Engineer: The binder covers a face of RsfS, a ribosomal silencing factor from Eubacteriales, where strands lie between loops and a helical stretch.

The target sequence: MSDNSNAMVKNIYRTLDDKKAEDITVIDIRDISIIADFFVIAHGNSESHIKSLVEYIEENMEKEDYYLKQKEGNSSGKWMLLDYNNVIVHIFGKEERLFYDLERVWKDGKEIDIDQI

The starting minibinder, our first template: GREEALEVAKLFLERIAPGLTEKVKKNFEEMLDFLEEQIEKGNDEKFDFYFSLADYSFEKYLARNQ

A model of the two together, with the target as the first chain:
């Protein structure tokens, strides 16, 4: 596990927590995926809140010289994907999170206690 | 359609499978099985979401292994 991945996850988690994202979940997917080491999943309470969370993540990550590789989203603005290479962030609306149930597909990943990384 | 797209994804997984661990291969297979389930249930929006993630994963894999 690289120190960059852990540092990125901590930065993202703290940003999400400070900005009142809900149900922040970190999943270690290294053993079951070829595309990243961690997923970070959270939801916001509105499209505006989701956009704000994304902007704060970008700001705080850039302060530590971590640059976004790619940003994706759906047309409703209620799902955003931020690709930081080994860390992928998913920010949903609450209803979209429940509907898509991304954690179900990644259930074989290991949910991480942020204090232990 | 969606059935044709799913078959293309299955063929792609078969092509890259020799380079994958069993856990990674199993995870992809479960995602493809989930996609097939959504076709059967008529859950087009959920299919499209998960198919875009599978497609993103395949493109990222190719970029990392080029």
């Amino acid at each position: 596990m690289s120190d960059n991945s852990n540092a990125m996850v901590k930065n993202i988690y703290r940003t999400l927590d400070d900005k009142k994202a809900e149900d922040i979940t970190v999943i270690d997917i290294r053993d079951i995926s070829i595309i990243a080491d961690f997923f970070v999943i959270a939801h916001g309470n509105s499209e505006s809140h989701i956009k704000s969370l994304v902007e704060y993540i970008e700001e705080n990550m850039e302060k530590e010289d971590y640059y976004l590789k790619q940003k994706e989203g759906n047309s409703s603005g209620k799902w955003m994907l931020l690709d930081y290479n080994n860390v992928i962030v998913h920010i949903f609306g609450k209803e979209e999170r429940l509907f898509y149930d991304l954690e179900r597909v990644w259930k074989d990943g290991k949910e991480i206690d942020i204090d232990q990384i | 359609g969606r059935e044709e797209a799913l078959e293309v994804a299955k063929l792609f997984l078969e092509r890259i499978a020799p380079g994958l661990t069993e856990k990674v291969k199993k995870n992809f297979e479960e995602m493809l099985d989930f996609l097939e389930e959504q076709i059967e249930k008529g859950n087009d929006e959920k299919f499209d979401f998960y198919f875009s993630l599978a497609d993103y994963s395949f493109e990222k894999y190719l970029a990392r292994n080029q």

Analyst: The binder meets that surface mainly through helices 2 and 3. All structures and outcomes here come from computational prediction and may not reflect real binding.

Engineer: Is the E37D/K60Q/R64Y variant a poorer binder than the template?

Analyst: Yes, it is predicted to be poorer, with no reliable pose. In the template, binder E37 and K60 form salt bridges with target R104 and D83, while binder R64 hydrogen-bonds to target N85 and N86. Disturbing them together may cost too much.

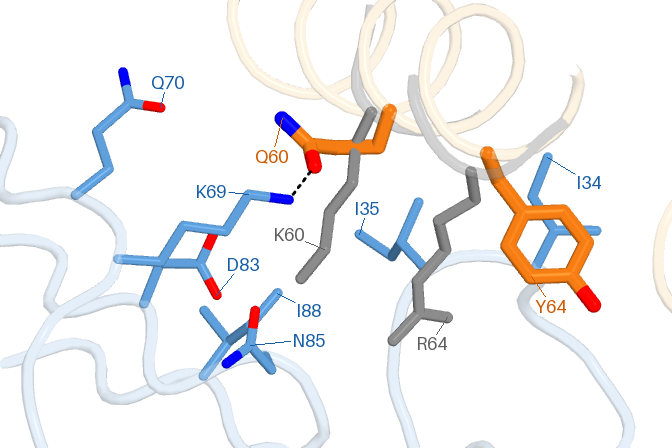
K60Q and R64Y near target I35, D83 and N85, with old side chains gray, new ones orange and target residues blue. Only one of the repeated predictions is pictured each time, with dashes for its possible hydrogen bonds; a bond that most other predictions lack is treated as absent in the text.

Engineer: True or false: K46L/K60I binds less tightly than the template.

Analyst: False; predicted binding is roughly equal, so the template stays. Binder L46 trades a backbone hydrogen bond to target F99 for added packing on Y100. Binder I60 still touches target I35 but loses the D83 salt bridge, which seems dispensable here.

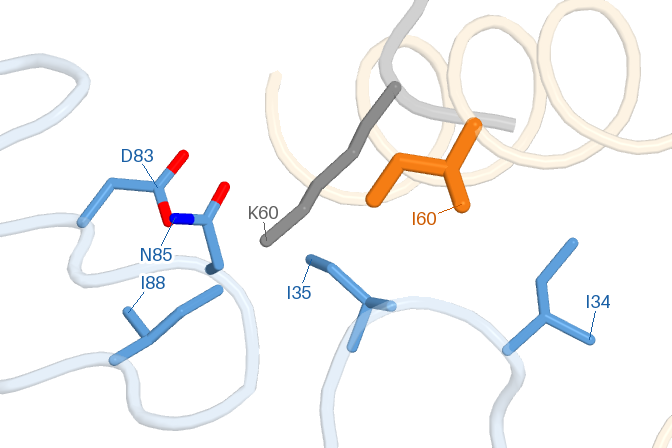
K60I beside target I35, D83 and N85.

Engineer: What is the expected binding outcome of F49T?

Analyst: Probably diminished binding, and the pose becomes uncertain. Binder F49 rests against target W79, F92 and Y100. Small, polar threonine presumably cannot fill that aromatic patch.

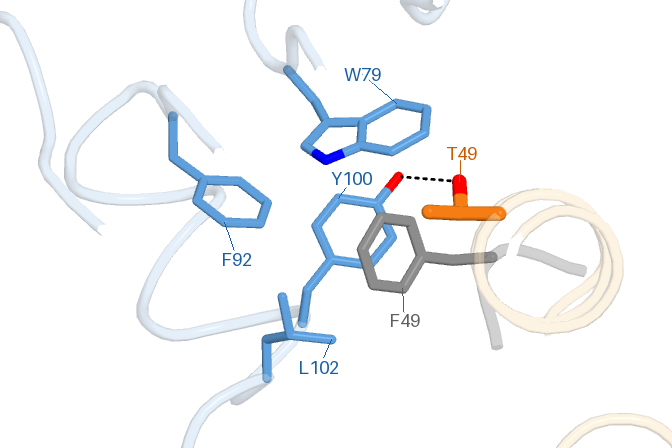
F49T with target W79, F92 and Y100.

Engineer: Is F34Y/Y61M a poorer binder?

Analyst: No, it is modelled as equivalent and is not kept. Binder Y34 still lies against target R104, and binder M61 against target I34, although binder L20 and F28 lose touch with that isoleucine.

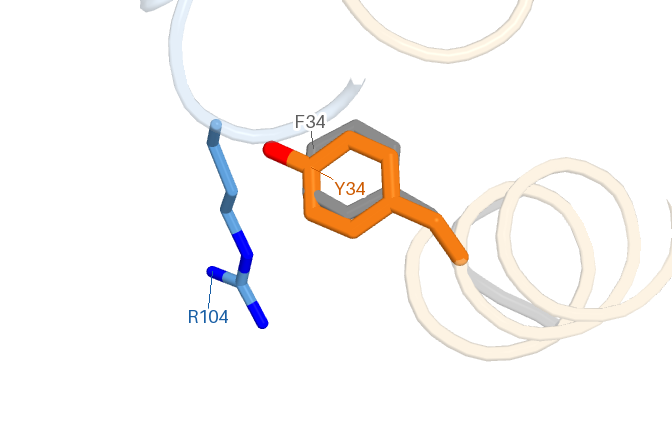
F34Y next to target R104.

Engineer: True or false: E30D/F34D/E45Q binds less tightly.

Analyst: False; computed binding is about level, leaving the template unchanged. Binder D30 keeps the salt bridge to target K107, and binder D34 replaces packing on target R104 with a salt bridge. Binder Q45 loses its contacts with target Y100. Gains and losses may cancel.

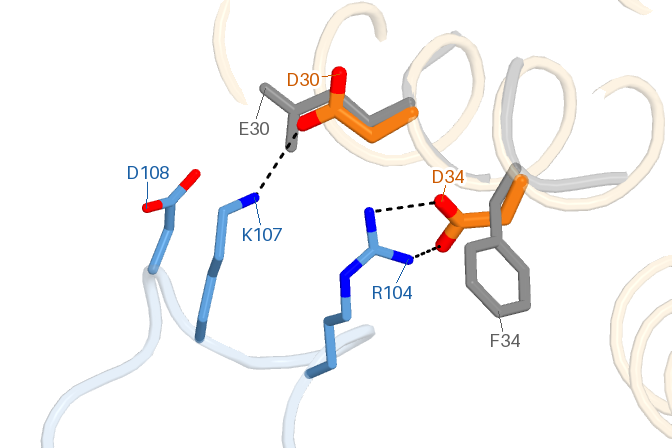
E30D and F34D with target R104, K107 and D108.

Engineer: What is expected of N27Q/F28N?

Analyst: Probably much improved binding, making this the new template. Like the asparagine before it, binder Q27 touches target I32 and W106 and hydrogen-bonds to the V105 backbone. Binder N28 only grazes target I34, where phenylalanine was packed. Elsewhere, binder F34, L53 and Y56 gain contacts with target V105, H90 and Q70, respectively. The helices may settle better, but neither mutation can be credited alone.

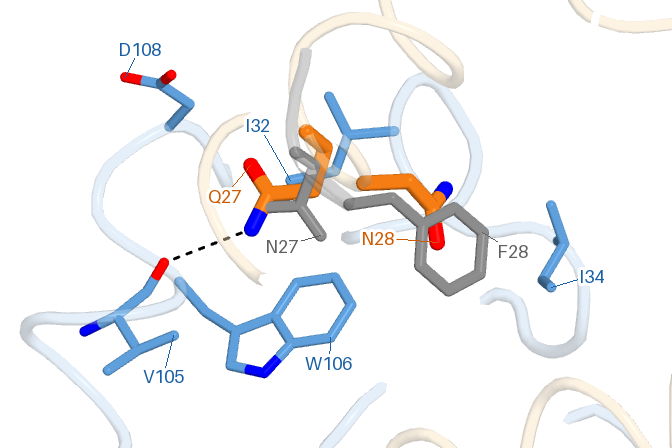
N27Q and F28N near target I32, I34, V105 and W106.

Engineer: Is K23Y a poorer binder than this template?

Analyst: Yes, far poorer in the prediction, without a dependable pose. Binder K23 lies against target D31. A flexible, positive side chain plausibly suits that acidic loop better than a bulky neutral ring.

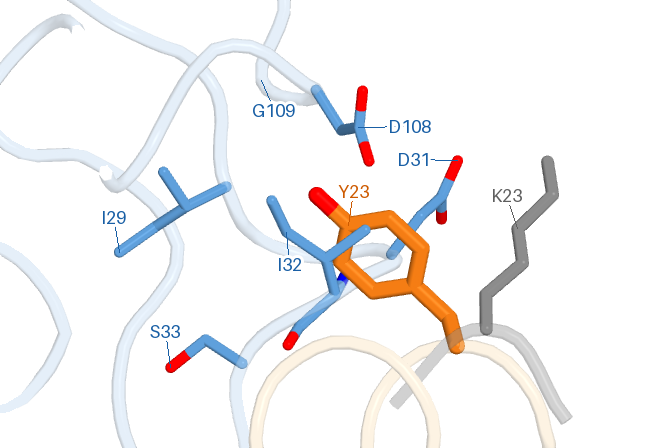
K23Y laid onto the template's pose, near target D31, I32 and S33.

Engineer: True or false: K23R/F49L/Y61R binds less tightly.

Analyst: True, it is predicted to bind much less tightly, and its placement is unclear. The mutations alter the binder's contacts with target D31, the aromatic patch and I34. Losing binder F49's ring is a suspect, given F49T, but it is not isolated.

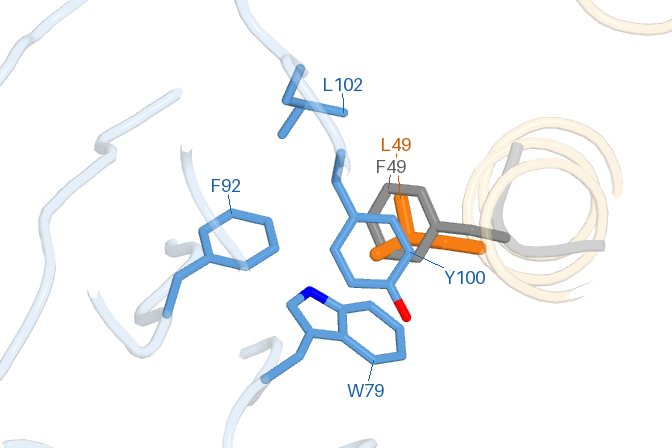
F49L with target W79, F92 and Y100.

Engineer: What is the expected outcome of V24G/L53V/R64K?

Analyst: Probably greatly diminished binding, with no trustworthy pose. Binder V24 covers target I32 and S33, and binder L53 covers target W79 and H90. Shrinking both could leave gaps, and glycine can destabilize a helix. The share due to R64K is unclear.

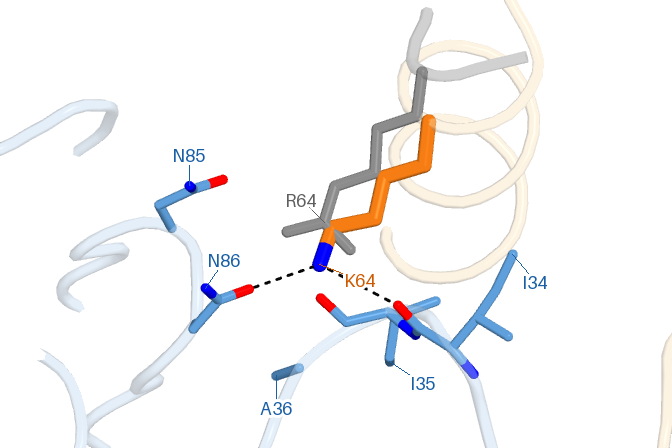
R64K near target I35, N85 and N86.

Engineer: Is S57E a poorer binder?

Analyst: No, it is predicted to be equivalent, so the template stands. Binder E57 keeps serine's contact with target I35 but not with I34. Small gains elsewhere, including a salt bridge from binder K23 to target D31, may compensate.

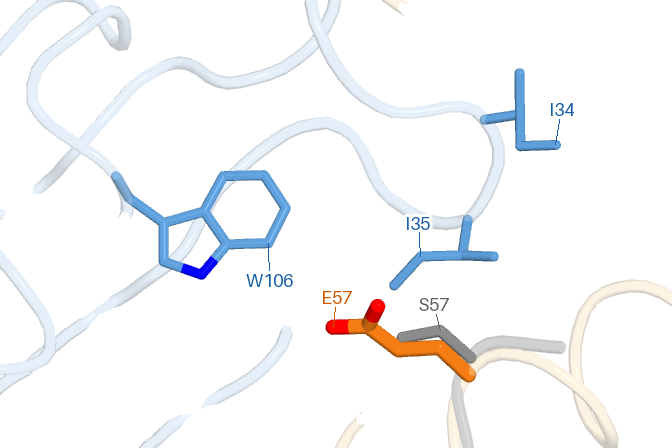
S57E beside target I34 and I35.

Engineer: True or false: L20F/L53R/R64Q binds less tightly.

Analyst: True, predicted binding is far weaker and no clear pose emerges. The mutations enlarge binder L20, which touches target I34, and replace binder R64 near target N85 and N86. L53R puts a charge where leucine meets target W79 and H90, which could be costly to bury.

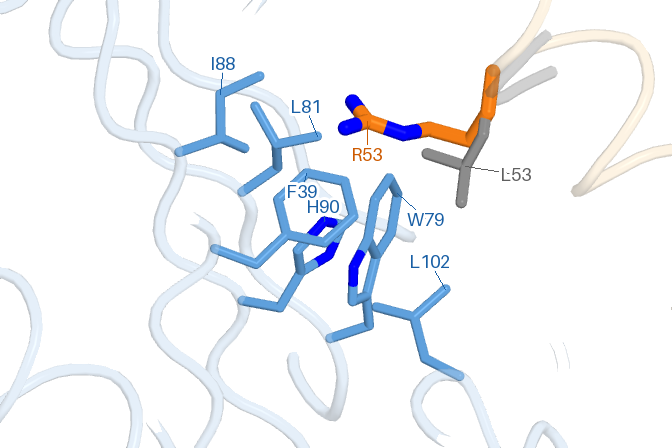
L53R laid onto the template's pose, near target W79, L81 and H90.

Engineer: What is expected of Y50F?

Analyst: Probably improved binding, and it becomes the template. Binder F50 preserves the packing on target Y100, L102 and V105, while giving up tyrosine's hydrogen bonds to the backbone of target Y100, D101 and L102. Perhaps those bonds do not repay the cost of pulling the hydroxyl out of water.

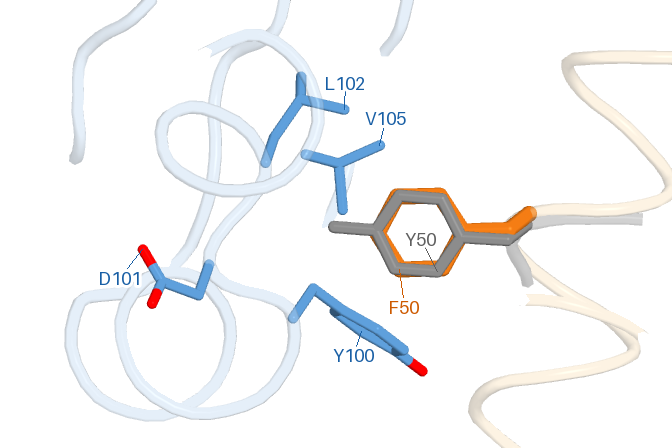
Y50F among target Y100, D101, L102 and V105.

Engineer: Is N28F/Y56F/R64K a poorer binder?

Analyst: Yes, it is computed to be much poorer. Binder F28 finds no stable target contact. Binder F56 loses a hydrogen bond to target D83 but adds packing on L81 and I88. Binder K64 bonds to the target I34 backbone, giving up arginine's bonds to I35, N85 and N86. Binder K26 also loses its salt bridge with target D108. The contacts do not single out a cause.

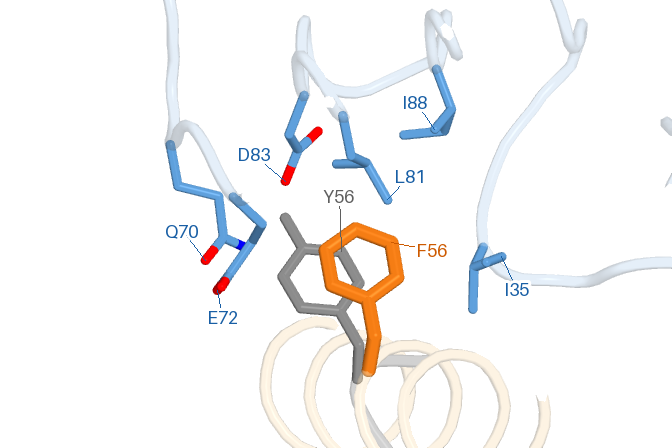
Y56F with target Q70, L81, D83 and I88.

Engineer: True or false: L20G/K26Q/Q27L binds less tightly.

Analyst: True, much less tightly by prediction, with the pose in doubt. The mutations remove the side chain touching target I34, the charge paired with target D108 and the amide that hydrogen-bonds to target V105. Any of these losses could matter.

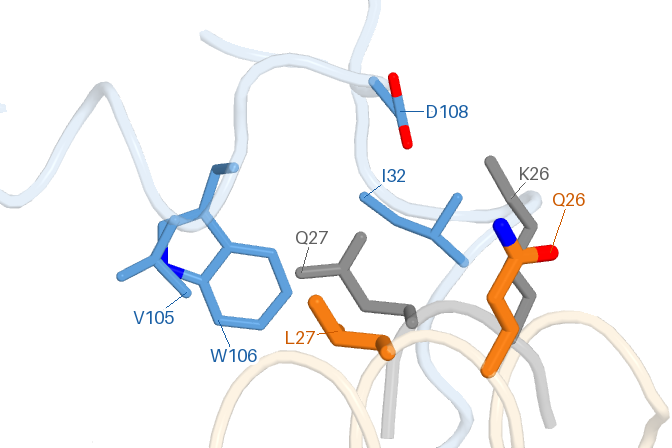
Q27L and K26Q near target I32, V105, W106 and D108.

Engineer: What is the expected outcome of K46E/K60R/R64L?

Analyst: Probably much weaker binding, with no convincing pose. Binder K46, against target F99 and Y100, has its charge reversed, and binder K60, paired with target D83, grows bulkier. Leucine at binder position 64 cannot supply arginine's hydrogen bonds to target N85 and N86. Their separate effects are unknown.

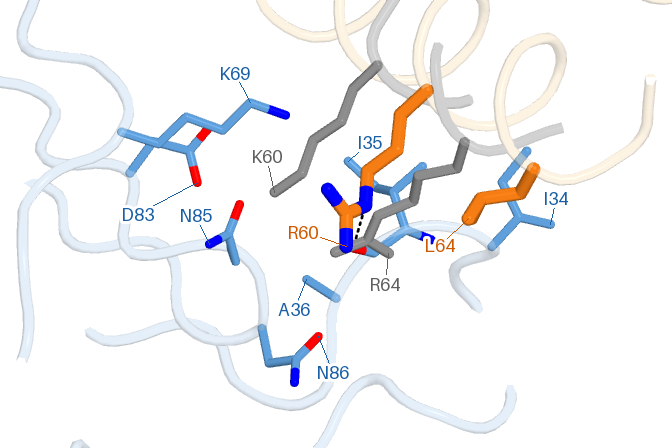
K60R and R64L near target I35, D83, N85 and N86.

Engineer: Is E45W/K60L/R64K a poorer binder?

Analyst: Yes, far poorer as modelled, and it cannot be placed reliably. A large ring replaces binder E45, which hydrogen-bonds to target Y100, and binder K60 loses the charge facing target D83. The earlier tolerance of K60I hints that the trouble lies elsewhere, though that involved another template.

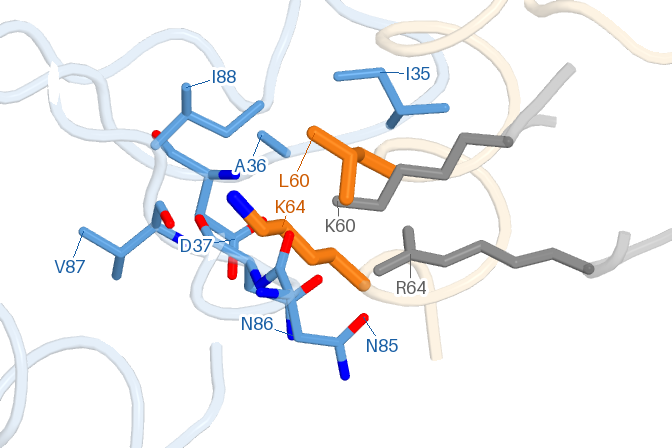
K60L and R64K laid onto the template's pose, near target I35, N85 and N86.

Engineer: True or false: Y61F/R64K binds less tightly.

Analyst: False; expected binding is roughly equal, and the template stays. Binder F61 still packs against target I34. Binder K64 only brushes target I35 and loses arginine's hydrogen bonds, suggesting that R64K alone does not explain the earlier drops.

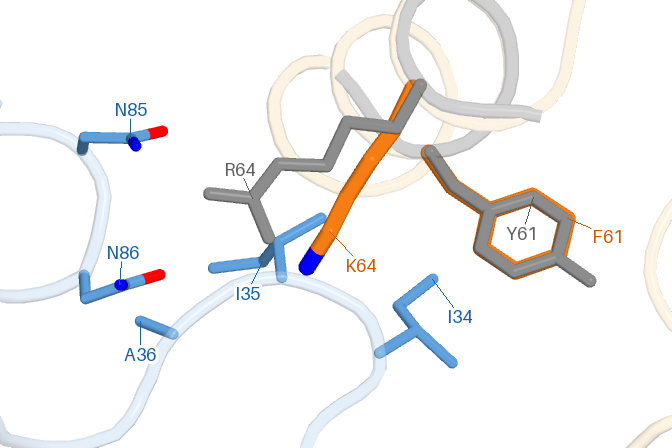
R64K and Y61F near target I34, I35, N85 and N86.

Engineer: What is expected of L11E/Y56F/R64K?

Analyst: Probably improved binding, so it becomes the template. Binder position 11, in helix 1, makes no lasting target contact before or after. Binder F56 again trades its hydrogen bond to target D83 for packing on L81 and I88, while binder K64 bonds to target N86 and the I35 backbone. The contrast with N28F/Y56F/R64K suggests that N28F hurts, that L11E helps indirectly, or both.

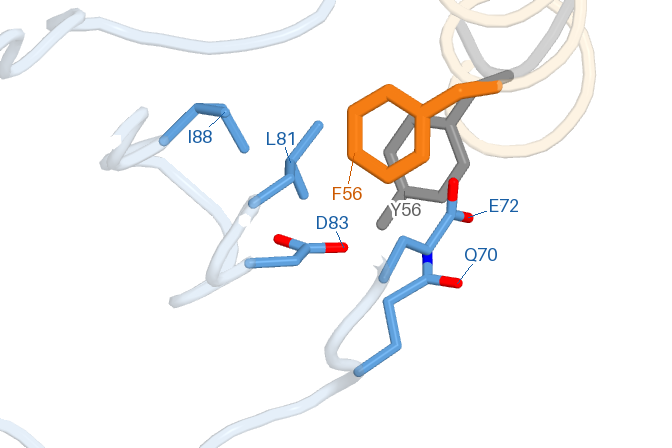
Y56F with target Q70, L81, D83 and I88.

Engineer: Which design is best overall?

Analyst: The one carrying L11E/N27Q/F28N/Y50F/Y56F/R64K, which has a confidently modelled interface and is predicted to bind far better than the start.

Its sequence: GREEALEVAKEFLERIAPGLTEKVKKQNEEMLDFLEEQIEKGNDEKFDFFFSLADFSFEKYLAKNQ

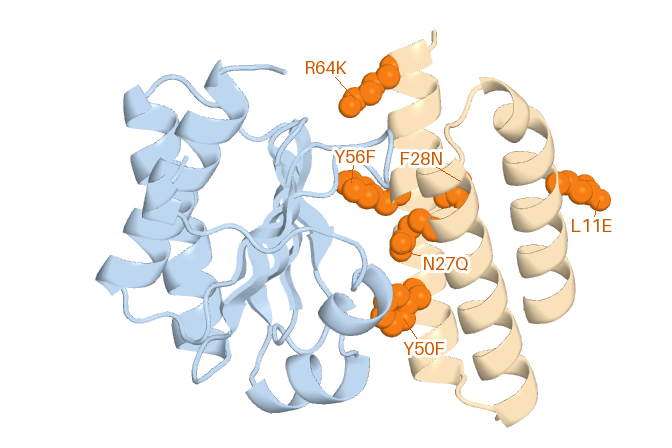
The final complex, with the target pale blue, the binder pale orange and side chains that differ from the start as orange spheres.

Engineer: What does this target want from a binder?

Analyst: The predictions favor a hydrophobic center on helix 3. Binder F49 meets target W79, F92 and Y100, and binder F50, preferred over tyrosine, covers target Y100, L102 and V105. Binder L53 sits on target W79 and H90, and F56 reaches target L81 and I88, although the evidence for those two comes from combined mutations.

Around that center, they favor nonpolar cover for the target's I32 to I35 loop from binder L20, V24 and Y61, lysine at binder position 23 beside target D31, and Q27 paired with a small polar N28. Binder positions 34, 57, 60 and 61 accept some variety, and 64 takes arginine or lysine.

The clearest things to avoid are threonine at binder position 49 and tyrosine at 23. Shrinking or charging binder L53, placing glycine at 20 or 24, and restoring F28 also look risky, but each appears only alongside other mutations.